The target is an AP2-like integrase N-terminal domain-containing protein from Phytohabitans, possibly just one domain of it. Its site combines a surface of β-strands with a neighboring helical stretch, and the binder is a 114-residue nanobody.

Target sequence: MARLAKLVEQANLISHEPIPGTPGVLVQVQLHHDRDRGWWEVTARETRGDRRKTQQRYQSEQEAQEVLGRVYALYEGQGRWEVQNYRER

Starting binder: QVQLVETGGGLVQPGGSLRLSCTASGFTVDTDWLTWYRQAPGKQRELVAVILGASGYTNYTDSVRGRFTISRDNTKNMVYLQMNSLKPEDTAVYYCNVVLGPSWGQGTQVTVSS

Numbering is sequential along each chain rather than by an antibody scheme. At the start, binder W33 and L100 lie against the strands, both touching target T54, while binder L47, V50 and V99 gather around the target's helical L74. However plausible, all structures and binding effects described here are computed, not measured.

## Round 1: T31D/L52P/V99S

Swap in T31D/L52P/V99S and the nanobody ends up a weaker binder by prediction. Originally, binder T31, L52 and V99 rest on target R52, Y75 and L74, respectively. The variant cannot be placed reliably, so its contacts are unknown. Lost hydrophobic packing is a possible cause, but no single swap can be blamed. The starting design remains the current lead.

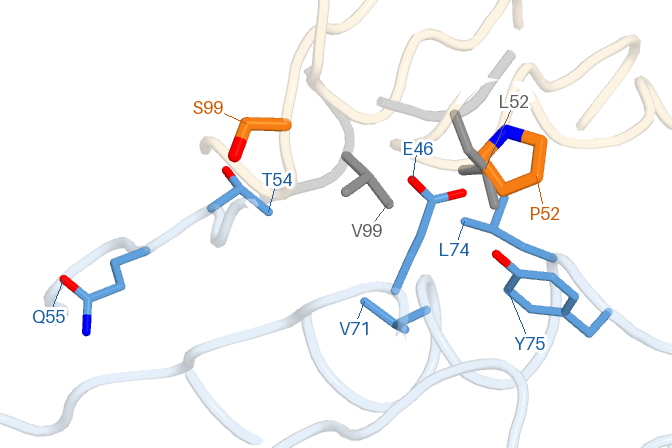
V99S and L52P are overlaid on the earlier pose near target E46, L74 and Y75, with old side chains gray, new ones orange and target residues blue. Throughout, dashed lines are the polar contacts of just the one model drawn; the description keeps to bonds found in a majority of the models.

## Round 2: P102L

Our calculations indicate that P102L strongly favors complex formation. The proline, in CDR3, only grazes target Q56, whereas leucine lies against target Y58, E63 and V67. Its longer nonpolar side chain probably covers a patch between strand and helix that proline leaves open. This variant becomes the current lead.

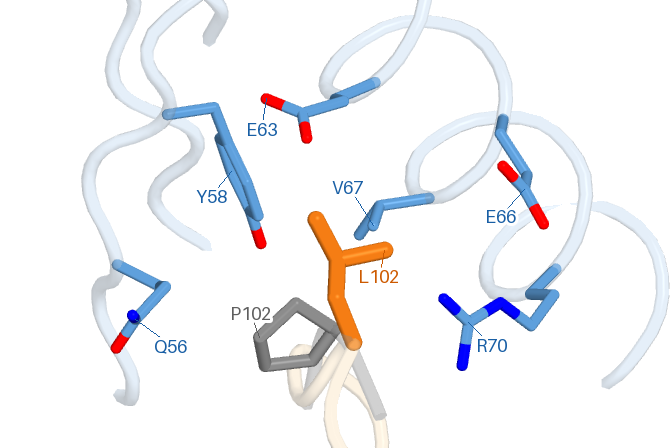
P102L is shown with target Q56, Y58, E63 and V67.

## Round 3: W33F

Carrying W33F, the binder is expected to attach less firmly. The CDR1 tryptophan covers target V27, A44, R45 and T54. Phenylalanine keeps A44 and T54 and meets E46, but misses V27 and R45, suggesting that the smaller ring sits less well in this setting. The swap is dropped.

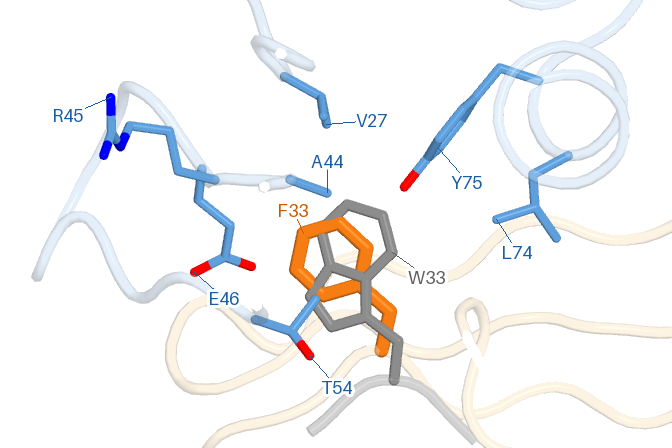
W33F appears beside target V27, A44, R45, E46 and T54.

## Round 4: V99Q

Consider V99Q, which sharply worsens predicted binding. The CDR3 valine touches target L74, and with glutamine no dependable arrangement of the complex emerges. A longer, polar side chain is presumably a poor partner for that leucine. The current lead keeps V99.

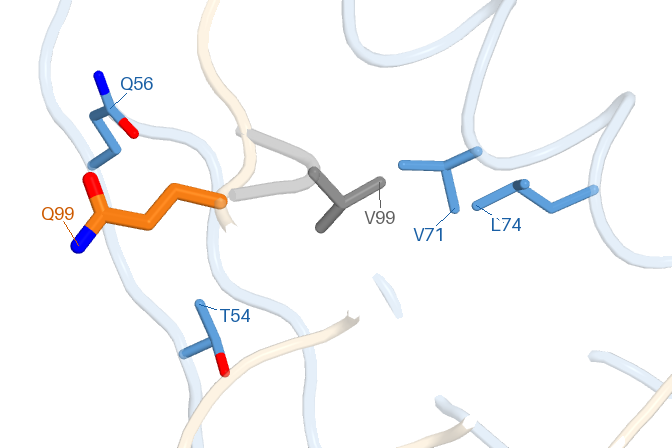
V99Q is drawn with target T54, Q56, V71 and L74.

## Round 5: W33Y

W33Y is worth a look, because it impairs modelled binding. Of tryptophan's target partners, tyrosine retains only T54, turning instead to L74 and Y75 and hydrogen-bonding to the latter. Binder N59 gains a bond to the target E76 backbone, and binder V99 meets target R70. These gains apparently fail to repay the lost strand coverage, and the swap is set aside.

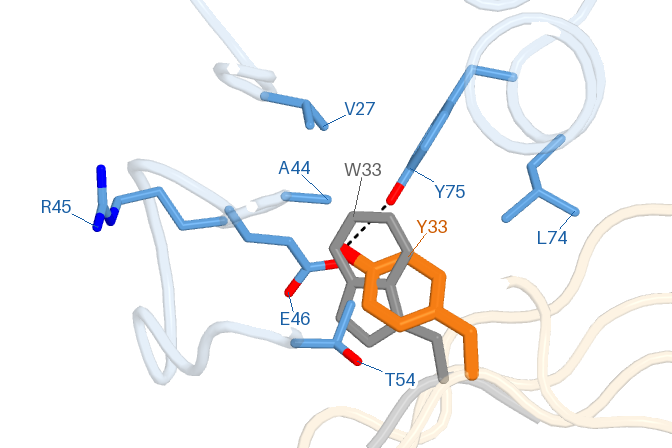
W33Y is shown among target V27, A44, T54, L74 and Y75.

## Round 6: T31V

Against the current lead, T31V is predicted to leave binding essentially unchanged. The CDR1 threonine skims target R52 and K53. Valine, similar in size but nonpolar, settles against R52, while binder L52 loses touch with target E46. The trade seems about even, and T31 stays.

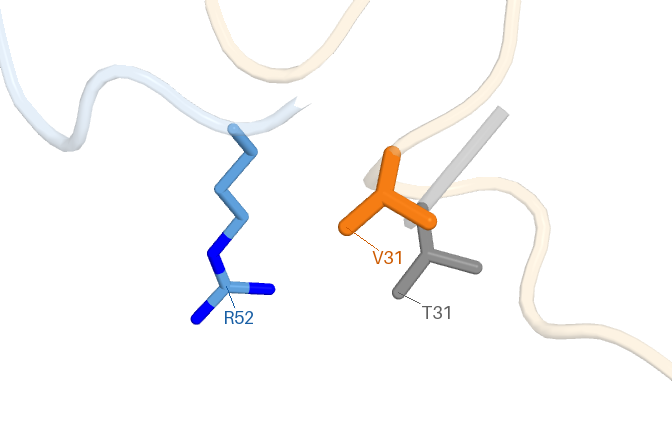
T31V appears next to target R52.

## Round 7: L52M

Swap in L52M and the nanobody is predicted to bind much like the current lead. At this CDR2 position, both leucine and methionine contact target E46 and Y75, so methionine likely offers comparable nonpolar reach. L52 is retained.

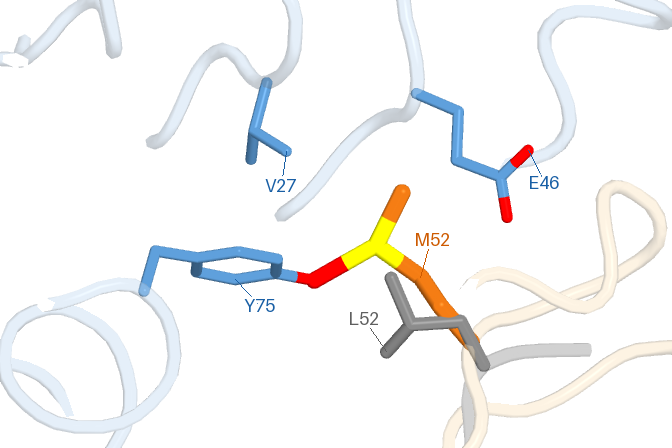
L52M is drawn with target V27, E46 and Y75.

## Round 8: W33N

Our calculations indicate that W33N strongly disfavors complex formation. Tryptophan spans target V27, A44, R45 and T54, whereas the asparagine variant has no trustworthy placement. Since both aromatic replacements cost less, this patch seems to need a broad ring that a small amide cannot imitate. The swap is discarded.

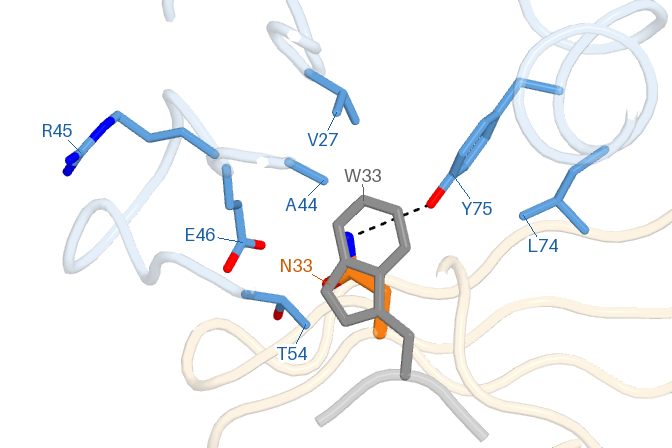
W33N is shown near target V27, A44, R45 and T54.

## Round 9: V29S/W33F/G53P

Carrying V29S/W33F/G53P, the binder is expected to attach more firmly. F33 now keeps tryptophan's target partners, V27, A44, R45 and T54, and adds L74. Before and after, binder position 29 has no lasting target contact and position 53 only brushes target E46. Elsewhere, binder T31 gains a hydrogen bond to the target K53 backbone, binder L52 reaches target V27, and the binder A54 backbone bonds to target E46.

Because W33F alone is unfavorable, one or both companion swaps probably alter how the loops sit, perhaps through proline stiffening CDR2. Their shares cannot be separated, and all three pass into the current lead.

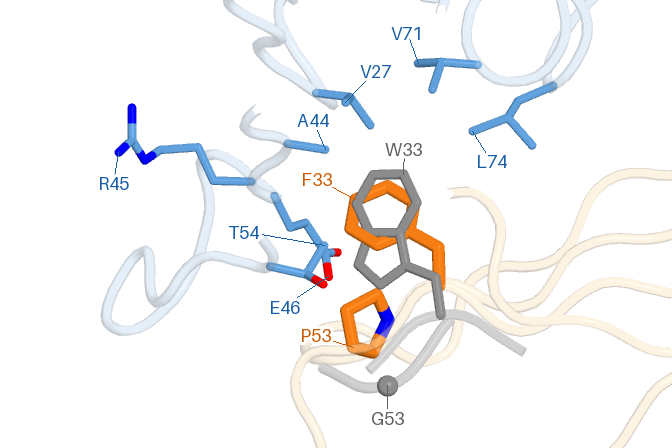
W33F and G53P appear with target V27, A44, R45, E46, T54 and L74.

## Round 10: L34M

Consider L34M, which tends to leave predicted binding alone. Neither side chain at this CDR1 position engages the target consistently. Binder F33 slips off target L74, and binder W104 off target R70, at no evident cost. L34 stays.

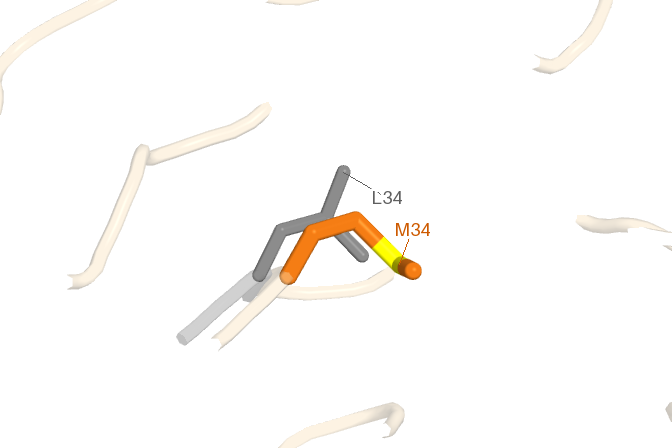
L34M is shown with no target residue close enough to draw.

## Round 11: T31Y/L100Y/L102E

T31Y/L100Y/L102E merits a look, because it severely impairs modelled binding. Y31 leaves threonine's target partners, R52 and K53, for A44, E46 and T54. Y100 hydrogen-bonds to target T54 but lacks leucine's contact with Q55 and backbone bond to Y58. E102 trades packing against target Y58, E63 and V67 for a salt bridge with R70.

Binder D32 and F33 also lose hold of target T54, so the bulky tyrosines may be displacing established contacts, although no swap is isolated. None is kept.

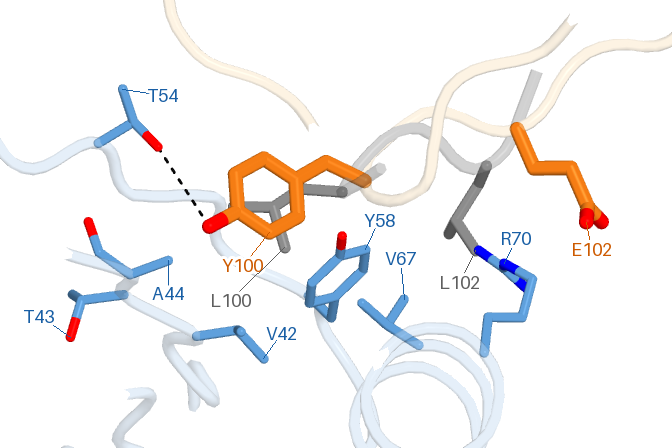
L100Y and L102E are drawn with target V42, T54, Y58, V67 and R70.

## Round 12: L52V

Against the current lead, L52V is predicted to make a far poorer binder. Leucine rests on target V27 and E46, while the valine variant finds no convincing position. Given that methionine is tolerated, hydrophobicity alone seems insufficient: valine may be too short, or branch too near the backbone. The current lead keeps L52.

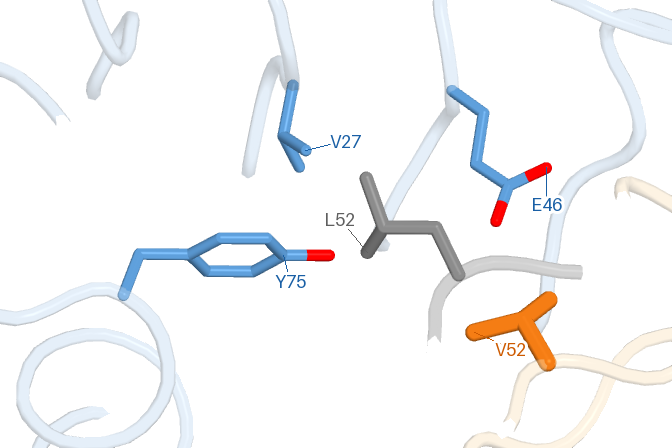
L52V appears beside target V27, E46 and Y75.

## Round 13: L102V

Swap in L102V and computed binding ends up about level with the current lead. Valine holds target Y58 and E63 but gives up V67. Binder P53 moves against target E46, and binder F33 leaves target L74. A smaller aliphatic group apparently suffices here, but L102 is retained.

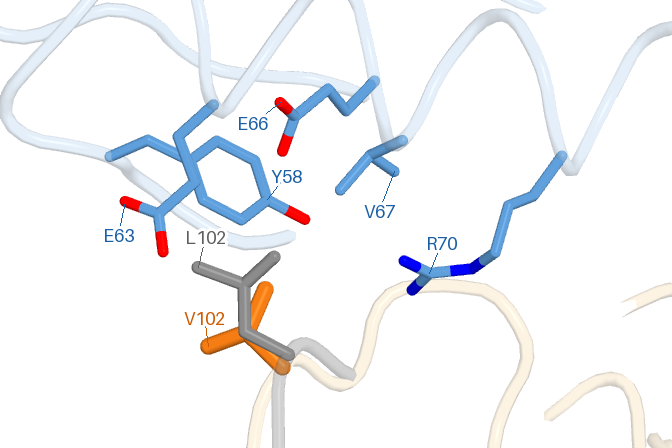
L102V is shown with target Y58, E63 and V67.

## Round 14: T31S/Y57R/L100Y

Our calculations indicate that T31S/Y57R/L100Y heavily disfavors complex formation. S31 loses the bond to the target K53 backbone and scarcely reaches R52. In CDR2, R57 abandons target I19 and R48 for glancing contact with G49 and D50. Y100 keeps the backbone bond to target Y58 and bonds to T54, but exchanges V42 and Q55 for V71.

Binder F33 loses target V27 and A44, and binder D32 again loses its bond to target T54. The shared L100Y is therefore a suspect, though untested alone. All three swaps are dropped.

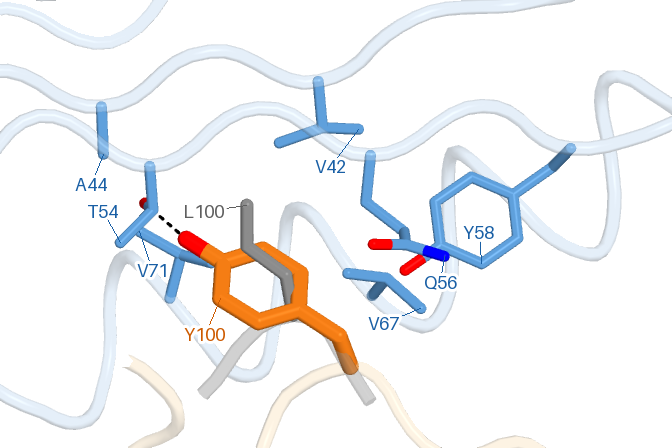
L100Y is drawn among target V42, T54, Q56, Y58, V67 and V71.

## Round 15: G101N

Carrying G101N, the binder is expected to hold the target more firmly. Glycine and asparagine both hydrogen-bond to target R70 through their backbone, so local contacts do not explain the gain. Away from CDR3, binder Y57 picks up target L26 and a backbone bond to Y75, which may reflect a subtle repositioning. N101 joins the current lead.

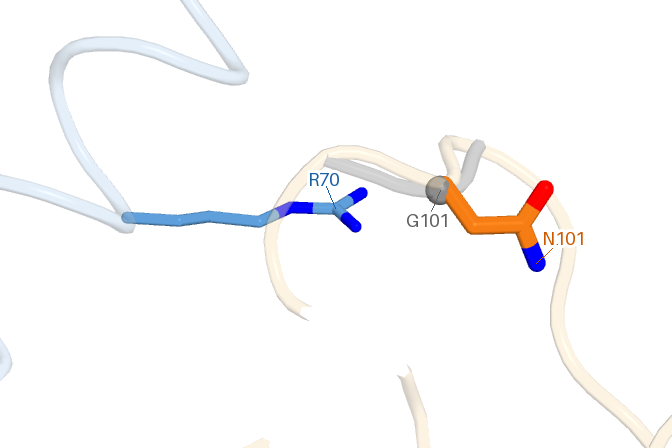
G101N appears next to target R70.

## Round 16: F27Y/D32N/A54D

Consider F27Y/D32N/A54D, which greatly worsens predicted binding. Binder position 27 still makes no sustained contact, and N32 preserves aspartate's hydrogen bond to target T54. D54 keeps alanine's backbone bond to target E46 and adds a bond to the R51 backbone, but brings negative charge close to target E46 and D50.

Binder F33, L52 and Y57 also lose target R45, V27 and I19, respectively. Repulsion is a reasonable explanation, though the other swaps may contribute. The current lead is unchanged.

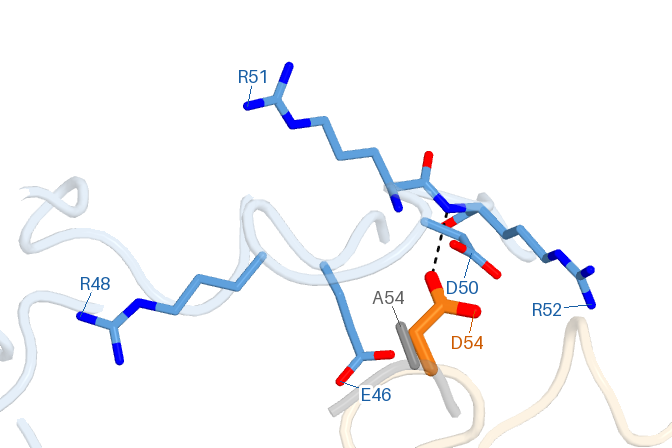
A54D is shown with target E46, R48, D50, R51 and R52.

## Round 17: Y57G

Y57G deserves a look, because it hardly moves modelled binding. Tyrosine lies against target I19, L26 and Y75 and hydrogen-bonds to Y75 and Q78, whereas glycine merely grazes Y75. The contacts do not explain this tolerance, which also cautions against crediting Y57 for the gain in round 15. Y57 stays.

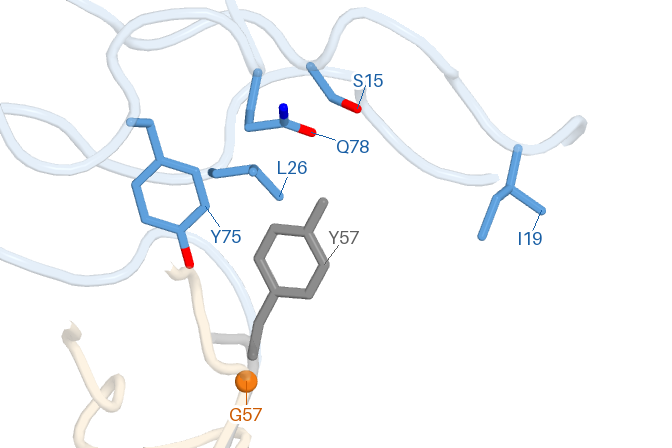
Y57G is drawn with target I19, L26, Y75 and Q78.

## Round 18: S55R

Against the current lead, S55R is predicted to leave the nanobody a poorer binder. The CDR2 serine bonds to target E46 through both backbone and side chain and leans on R48. Arginine makes only slight contact with either, forming no salt bridge, and binder F33, L52 and Y57 lose contacts too. A compact hydroxyl probably fits here better than a long cation, and S55 is kept.

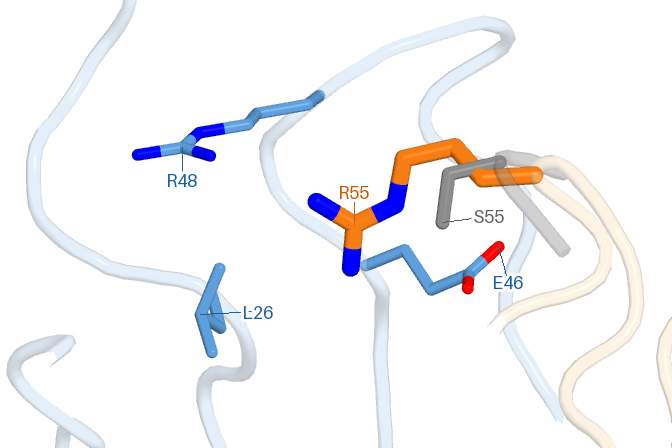
S55R appears near target L26, E46 and R48.

## The final design

The best design overall comes from round 15 and carries V29S/W33F/G53P/G101N/P102L. It is predicted to bind far better than the start, with a confidently modelled interface.

Final binder: QVQLVETGGGLVQPGGSLRLSCTASGFTSDTDFLTWYRQAPGKQRELVAVILPASGYTNYTDSVRGRFTISRDNTKNMVYLQMNSLKPEDTAVYYCNVVLNLSWGQGTQVTVSS

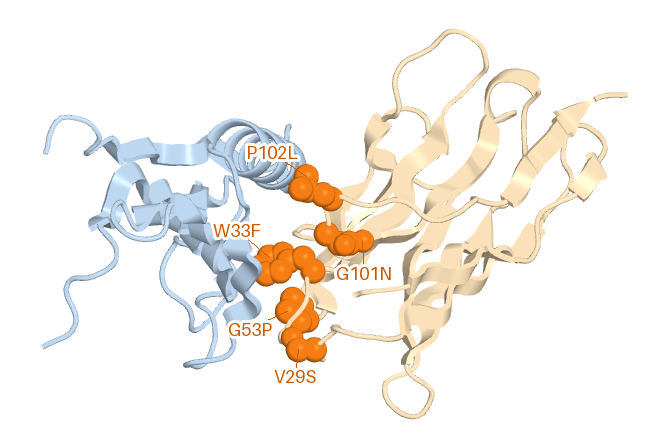
The whole final complex shows the target in pale blue and the binder in pale orange, with side chains that differ from the start as orange spheres.

## What the target wants

The predictions favor nonpolar coverage of both strands and helix. Binder position 33 needs an aromatic ring over target V27, A44, R45 and T54: tryptophan in the original loops, or phenylalanine together with S29 and P53. Binder position 52 suits leucine or methionine, and position 99 suits valine against target L74. Leucine at binder position 102, beside target Y58, E63 and V67, gives the largest predicted gain, and valine serves about as well. Binder L100 bridges strands and helix, though it is never varied alone.

Around this core, the favored design hydrogen-bonds from binder D32 to target T54, from binder A54 and S55 to target E46, and from the binder backbone at 101, where asparagine outperforms glycine, to target R70. Binder positions 31, 34 and 57 tolerate the single swaps tried.

The predictions argue against asparagine or tyrosine at binder position 33, valine at 52, arginine at 55 and glutamine at 99. Less certainly, because these come in combinations, they also discourage tyrosine at 100 and a negative charge at 54, next to target E46 and D50.